A nanobody against the dioxygenase AlkB

Exposed beta strands pose a double chemical problem: a binder must cover nonpolar side chains while satisfying the backbone groups and charges around them. Here the strands belonged to the alpha-ketoglutarate-dependent dioxygenase AlkB from Bacteroidota. All structures and binding effects below were computed, not measured.

Target sequence: MLSGRLNYYRDGNDSVAWHSDKDTIPGLKTEIASVSLGQERNFDFRNKDDHKQQYSIKSEHGSLLLMKPDLQKYWEHRIAKSARPMQARINLTFRKVIV

Starting nanobody: QVQLVESGGGSVQAGGSLRLSCAASGNTSSIALVGWFRQAPGKEREGVAALLRSLGLTYYADSVKGRFTVSLDNAKNTVYLQMNSLKPEDTALYYCAAALDPIYVRPLDRRYYDYWGQGTQVTVSA

In silico complex, binder last:
Amino acid sequence: MLSGRLNYYRDGNDSVAWHSDKDTIPGLKTEIASVSLGQERNFDFRNKDDHKQQYSIKSEHGSLLLMKPDLQKYWEHRIAKSARPMQARINLTFRKVIV
Amino acid sequence: QVQLVESGGGSVQAGGSLRLSCAASGNTSSIALVGWFRQAPGKEREGVAALLRSLGLTYYADSVKGRFTVSLDNAKNTVYLQMNSLKPEDTALYYCAAALDPIYVRPLDRRYYDYWGQGTQVTVSA
Repeated sequence: MLSGRLNYYRDGNDSVAWHSDKDTIPGLKTEIASVSLGQERNFDFRNKDDHKQQYSIKSEHGSLLLMKPDLQKYWEHRIAKSARPMQARINLTFRKVIV
Repeated sequence: QVQLVESGGGSVQAGGSLRLSCAASGNTSSIALVGWFRQAPGKEREGVAALLRSLGLTYYADSVKGRFTVSLDNAKNTVYLQMNSLKPEDTALYYCAAALDPIYVRPLDRRYYDYWGQGTQVTVSA
């Protein structure tokens, strides 16, 4: 099963807090493909059990982030606010249930 | 391990068409992304097109948008590059490449690809 979602970030003040994506269908694994267009933003990950373990990836224009089910089980992710002048960003999220 | 074999290269006049094939063998179920790259003499290898197998998402370099189409035949484990309206500037050695289960990738950046074919020559005469 495939579904899509568009998220629009106008500037650095638009953000999303730390979270993990929920399963599309409870009990079934979901792969998420996140396509970034426009302004790059830092995409942060942190370990749920140890918030000191963090990584950041720049979500560059035209880049693809693949989030496997194990990522959602052990890690949270976010896009932090930024005071730096920024242009708009569009994120297209595609979800596929893995059977 | 994954093996990639390109075919379909050749010589054509400007305005012509060619269809390249990339046949994959070995542990192909792990291939997440297939990319087409090209290298002209004296230039760096550059990304041309890419396809994400799971979702059918495609990416194209600006220089080929509207002229090239990447597609997949899952039954044959083969990715195609349909090249239309060919120009002399498209002359290059074309490579197929595969990335296995990446977390983050720039689809047209060669540094994210793990396996590569030997290449097939495309020559476009004026």

Numbering is sequential along each chain rather than by an antibody scheme, and residues are the binder's unless marked as the target's. In the starting model, Leu52, Leu55, Leu57 and Tyr59 of the CDR2 loop covered a largely nonpolar patch. In CDR3, Ile103 and Val105 paired their backbones with target Leu66 and Leu64. Each round edited the best design so far, called the template.

1. With phenylalanine in place of both Leu52 and Leu57, predicted affinity worsened greatly. Leu52 had rested on target Leu64 and Leu66, and Leu57 on target Phe94. No reliable pose emerged, so crowding by the larger rings was only a possible explanation.

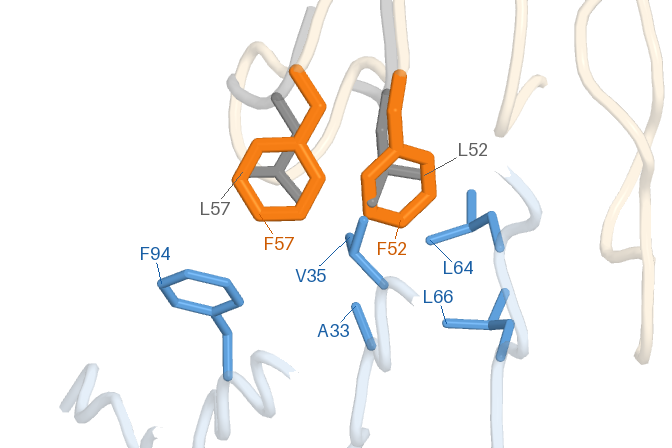
Phenylalanine in place of Leu52 and Leu57, with old side chains gray, new ones orange, and target residues including Leu64, Leu66 and Phe94 blue. The close-ups each come from a single predicted structure, whose polar contacts are dashed; the text counts only contacts that most of the models share.

2. Modelling proline in place of Ser54 and serine in place of Val105 suggested much poorer binding. Backbone hydrogen bonds had tied these positions to target Lys96 and Leu64, respectively, and the variant could not be placed with confidence. Proline may have strained CDR2, while serine offered little to cover a leucine.

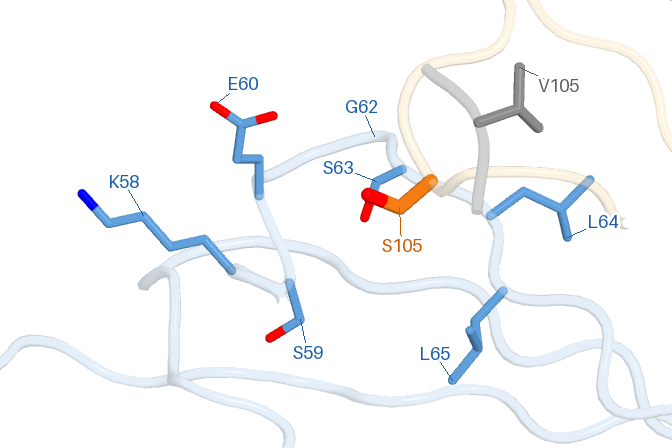
Serine in place of Val105, overlaid on the template's pose near target Ser63, Leu64 and Leu65.

3. Introducing phenylalanine in place of Leu55 and isoleucine in place of Ala99 gave tighter predicted binding. The ring kept leucine's contacts with target Leu2, Ala33, Phe94 and Lys96 and also reached target Glu31, Ile32 and Arg95. Position 99 in CDR3 made no lasting contact before or after. Fuller packing plausibly helped, though the edits were not separated. Both entered the template.

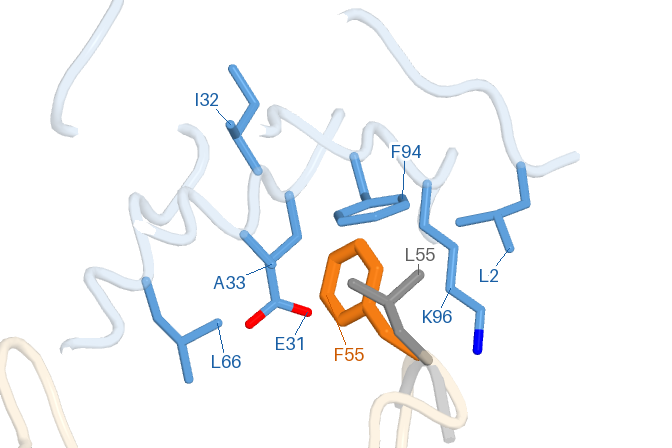
Phenylalanine in place of Leu55, among target Leu2, Glu31, Ala33, Phe94 and Lys96.

4. Edited with arginine in place of Ser54 and leucine in place of Ile103, the binder was predicted to bind more strongly. Both positions kept their backbone hydrogen bonds. Arg54 added a salt bridge to target Glu31, and Leu103 settled against target Ile57 and Leu65, while Arg106 lost its packing against target Ser63. Either new interaction could have contributed, and both edits were carried forward.

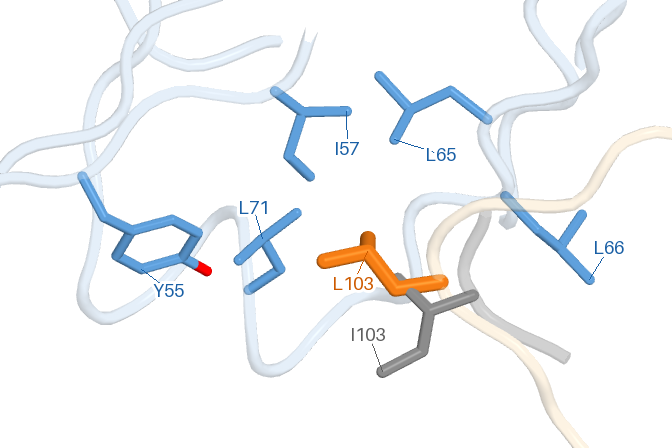
Leucine in place of Ile103, beside target Ile57, Leu65 and Leu66.

5. With serine in place of Phe55 and threonine in place of Tyr104, computed affinity fell sharply. Tyr104 had lain against target Ile57, Lys58 and Ser63 and hydrogen-bonded to target Lys58 and Glu60. The variant had no dependable pose, perhaps because small polar side chains could not replace two well-packed rings.

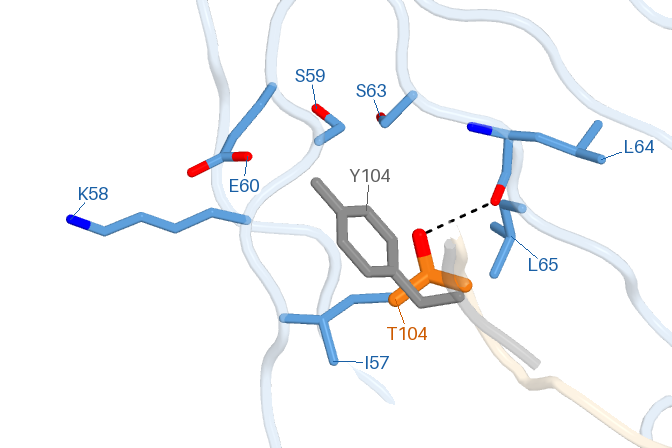
Threonine in place of Tyr104, near target Ile57, Lys58 and Glu60.

6. Evaluating asparagine in place of Tyr104 and serine in place of Pro107 suggested far poorer binding. The pose changed, with Asn104 bonding to target Asn42 and Ser56 instead of tyrosine's partners. Proline had covered target Leu64, whereas serine only grazed target Glu60. The original CDR3 placement apparently needed at least one of the replaced residues.

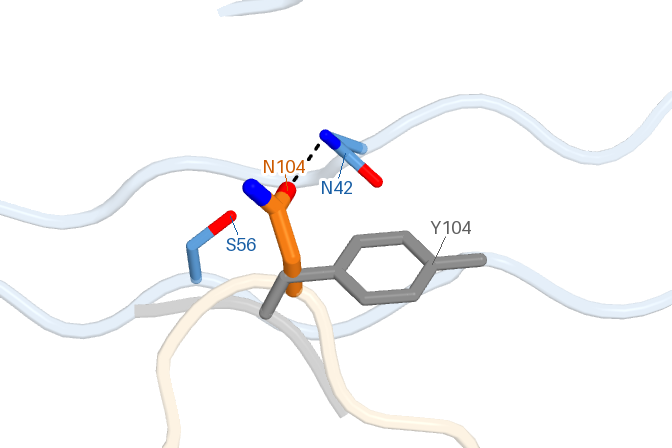
Asparagine in place of Tyr104 near target Asn42 and Ser56, with the template overlaid on the new pose.

7. Putting lysine in place of Arg54 and alanine in place of Leu57 gave much looser modelled binding. Lysine kept the salt bridge to target Glu31 but sat near the positive target Lys68, and alanine no longer reached target Phe94. Repulsion, lost packing or both may have been responsible.

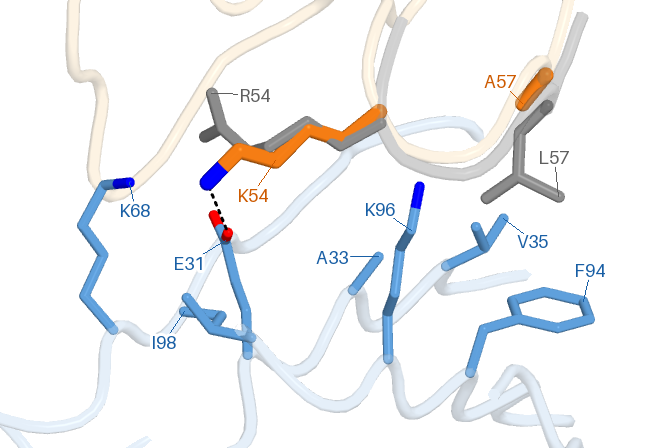
Lysine in place of Arg54 and alanine in place of Leu57, near target Glu31, Lys68 and Phe94.

8. Given aspartate in place of Leu52 and tyrosine in place of Leu103, the binder was expected to bind far less strongly. No trustworthy pose was found. Judging from the old contacts, aspartate would have pressed a charge against target Leu64, and tyrosine might have crowded target Ile57 and Leu65.

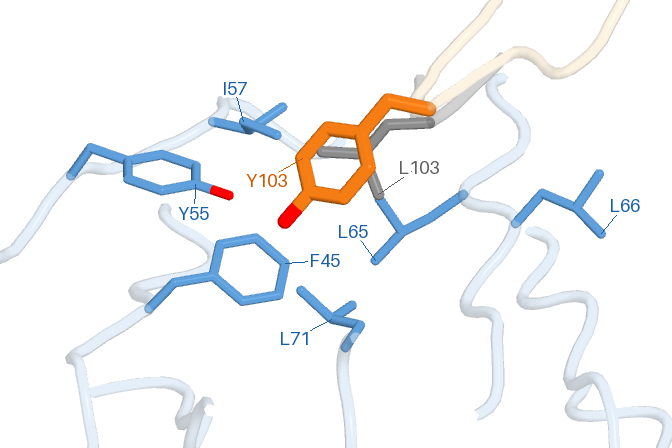
Tyrosine in place of Leu103, overlaid on the template's pose near target Ile57 and Leu65.

9. With serine in place of Arg54 and leucine in place of Phe55, predicted affinity worsened. These reversions reduced the salt bridge with target Glu31 to a hydrogen bond and gave up the ring's packing against target Glu31, Ile32, Leu66 and Arg95. Either loss could have mattered.

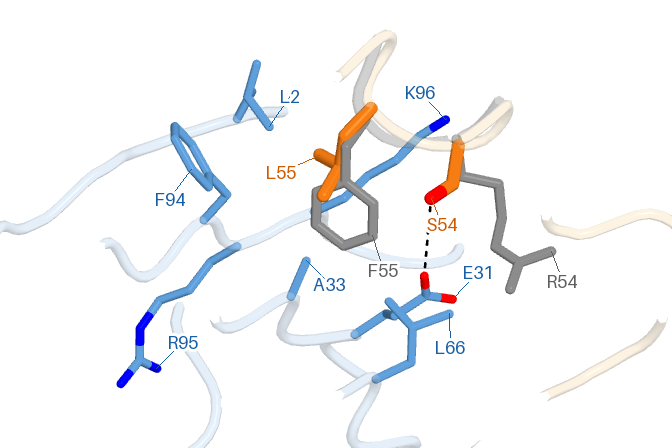
Serine in place of Arg54 and leucine in place of Phe55, near target Glu31, Phe94 and Arg95.

10. Modelling tyrosine in place of Arg54 and threonine in place of Tyr104 suggested much poorer binding. The edits removed the charge paired with target Glu31 and the ring lying along target Ile57 and Lys58, and no convincing pose remained. Rounds 5 and 6 also implicated Tyr104, although none of these rounds changed it alone.

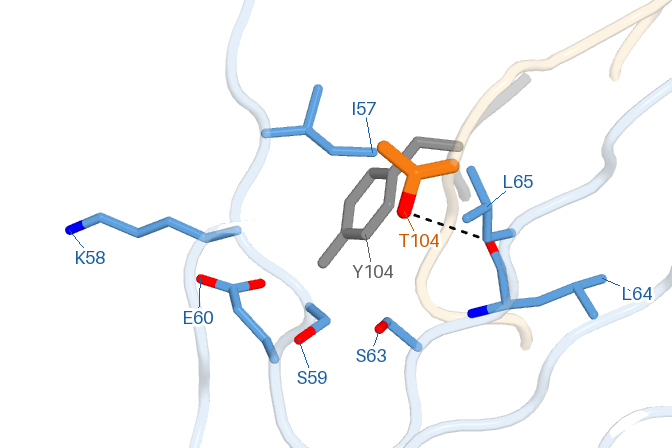
Threonine in place of Tyr104, beside target Lys58, Glu60 and Ser63.

11. Introducing isoleucine in place of Tyr59 and histidine in place of Pro107 gave far looser predicted binding. Their respective packing against target Val35 and Leu64 disappeared. New hydrogen bonds, from His107 to the backbone of target Gly62 and from Tyr104 to target Ser63, apparently could not repay the lost nonpolar contact.

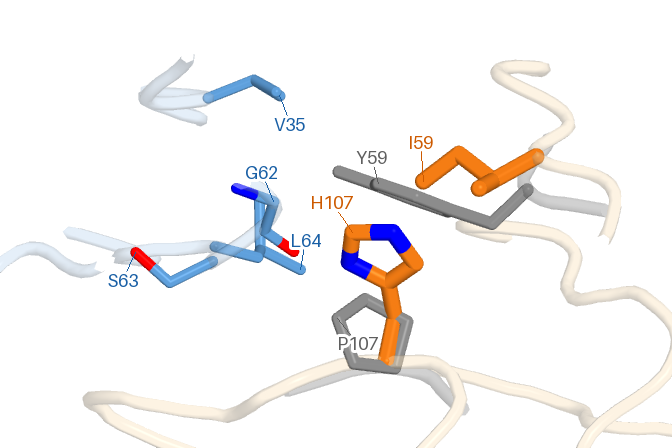
Isoleucine in place of Tyr59 and histidine in place of Pro107, near target Val35, Gly62 and Leu64.

12. Edited with isoleucine in place of Leu57 and tyrosine in place of Val105, the binder was predicted to bind much less strongly. Ile57 touched target Val35 as well as target Phe94, and Tyr105 kept valine's packing and backbone bond with target Leu64. Pro102 lost contact with target Leu66, but that hardly explained so large a drop.

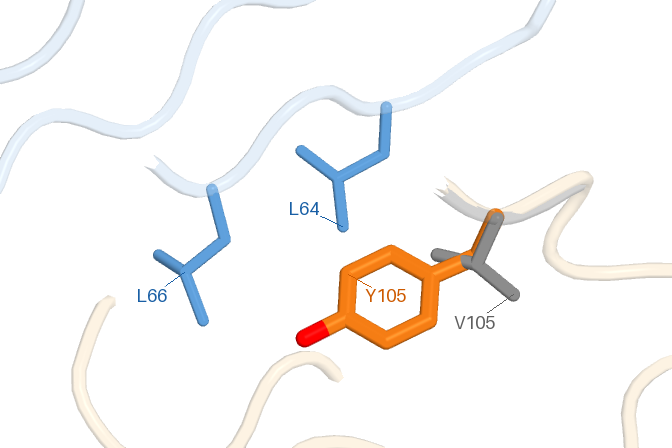
Tyrosine in place of Val105, beside target Leu64 and Leu66.

13. With serine in place of Arg54 and methionine in place of Tyr59, computed affinity was roughly maintained, and the template stayed. The salt bridge to target Glu31 vanished, methionine still covered target Val35, and Arg106 gained packing against target Glu60 and Ser63. The bridge thus seemed dispensable here, hinting that losing Phe55 had mattered more in round 9.

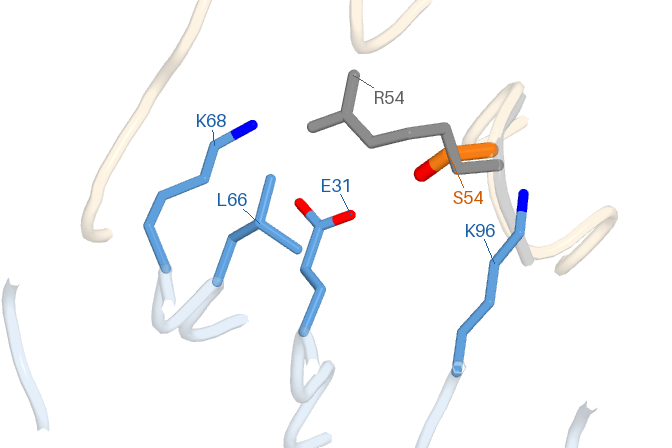
Serine in place of Arg54, near target Glu31 and Lys96.

14. Evaluating valine in place of Phe55, glutamine in place of Arg106 and histidine in place of Pro107 suggested far poorer binding. No pose was credible. Arg106 had only brushed the target, so losing Phe55's broad packing or Pro107's contact with target Leu64 seemed the likelier cause.

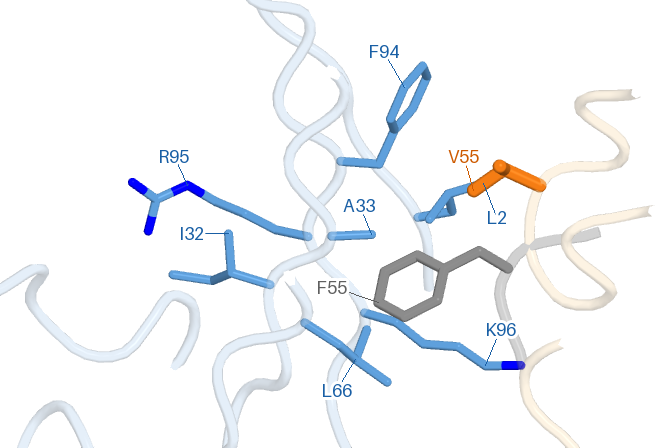
Valine in place of Phe55, among target Leu2, Ala33 and Phe94.

15. Putting isoleucine in place of Ala32 and phenylalanine in place of Leu57 gave looser modelled binding. Position 32 in CDR1 still only skimmed target Leu66. Phe57 kept target Phe94 and added target Val35, while Tyr104 and Arg106 gained contacts with target Ser63. These gains left the decline unexplained.

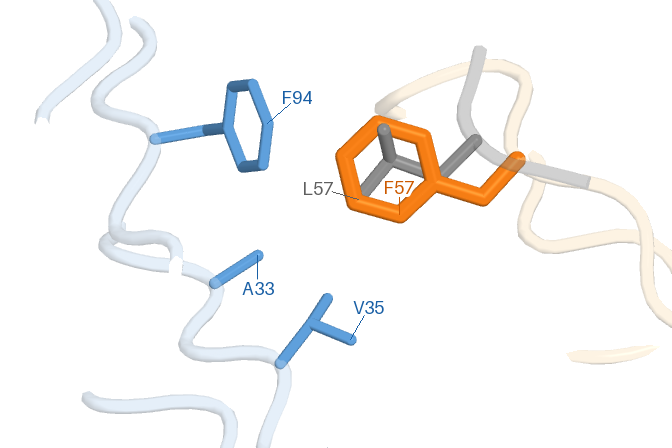
Phenylalanine in place of Leu57, near target Ala33, Val35 and Phe94.

16. Given glutamate in place of Arg54 and methionine in place of Leu57, the binder was expected to bind less strongly. The salt bridge switched from target Glu31 to target Lys96, methionine stayed against target Phe94, and Tyr104 gained a hydrogen bond to target Ser63. An acid near target Glu31, or methionine's flexibility, may have carried a cost.

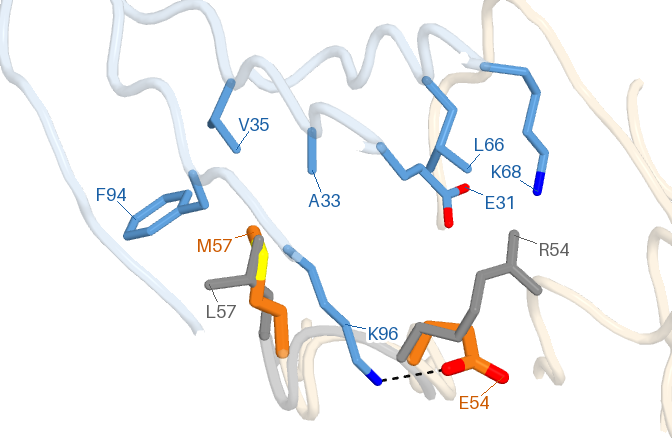
Glutamate in place of Arg54 and methionine in place of Leu57, near target Glu31, Phe94 and Lys96.

17. With isoleucine in place of Leu57, tryptophan in place of Tyr59 and tyrosine in place of Pro107, predicted affinity improved. Ile57 and Trp59 kept the contacts with target Phe94 and Val35. Tyr107 traded target Leu64 for target Val35, Gly62 and Ser63 and paired its backbone with that glycine, while Arg106 leaned on target Glu60. Combining packing with a hydrogen bond may have helped, though no edit was isolated. All three entered the template, and the tolerance of Ile57 pointed to Tyr105 as the likelier problem in round 12.

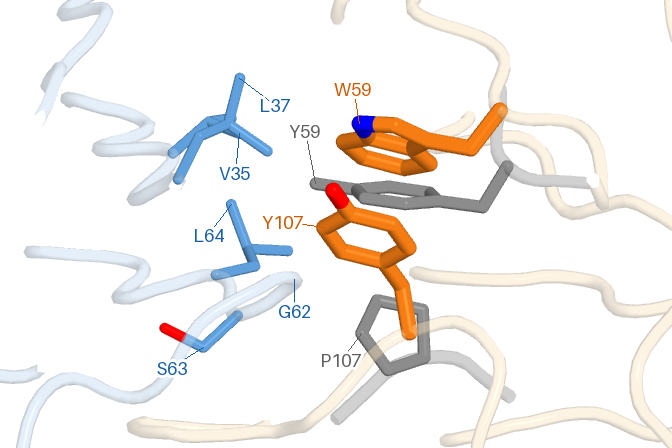
Tyrosine in place of Pro107 and tryptophan in place of Tyr59, near target Val35, Gly62 and Ser63.

The design from round 17 was the best overall, with a confidently modelled interface and far better predicted binding than the start. It carried Arg54, Phe55, Ile57, Trp59, Ile99, Leu103 and Tyr107.

Final sequence: QVQLVESGGGSVQAGGSLRLSCAASGNTSSIALVGWFRQAPGKEREGVAALLRRFGITWYADSVKGRFTVSLDNAKNTVYLQMNSLKPEDTALYYCAAILDPLYVRYLDRRYYDYWGQGTQVTVSA

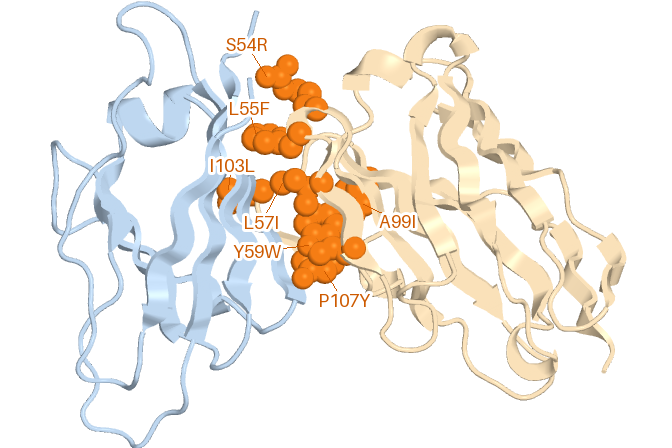
The final complex, with the target pale blue, the binder pale orange and side chains that differ from the start as orange spheres.

For this target, the predictions favored nonpolar cover from CDR2: leucine at 52, phenylalanine at 55, a branched aliphatic residue at 57, and a side chain at 59 long enough to reach target Val35. Arginine at 54 suited target Glu31 but appeared replaceable. In CDR3, they favored Leu103, Val105 and Tyr107, each combining packing with backbone pairing, along with the ring and hydrogen bonds of Tyr104. Asp101, paired with target Lys68, and Pro102 were never varied.

Since edits always came in groups, the cautions remained inferences. The predictions disfavored designs that shrank the rings at 55 or 104, put charge or bulk at 52, placed alanine or phenylalanine at 57, replaced Val105 with serine or tyrosine, or exchanged nonpolar packing for hydrogen bonds alone.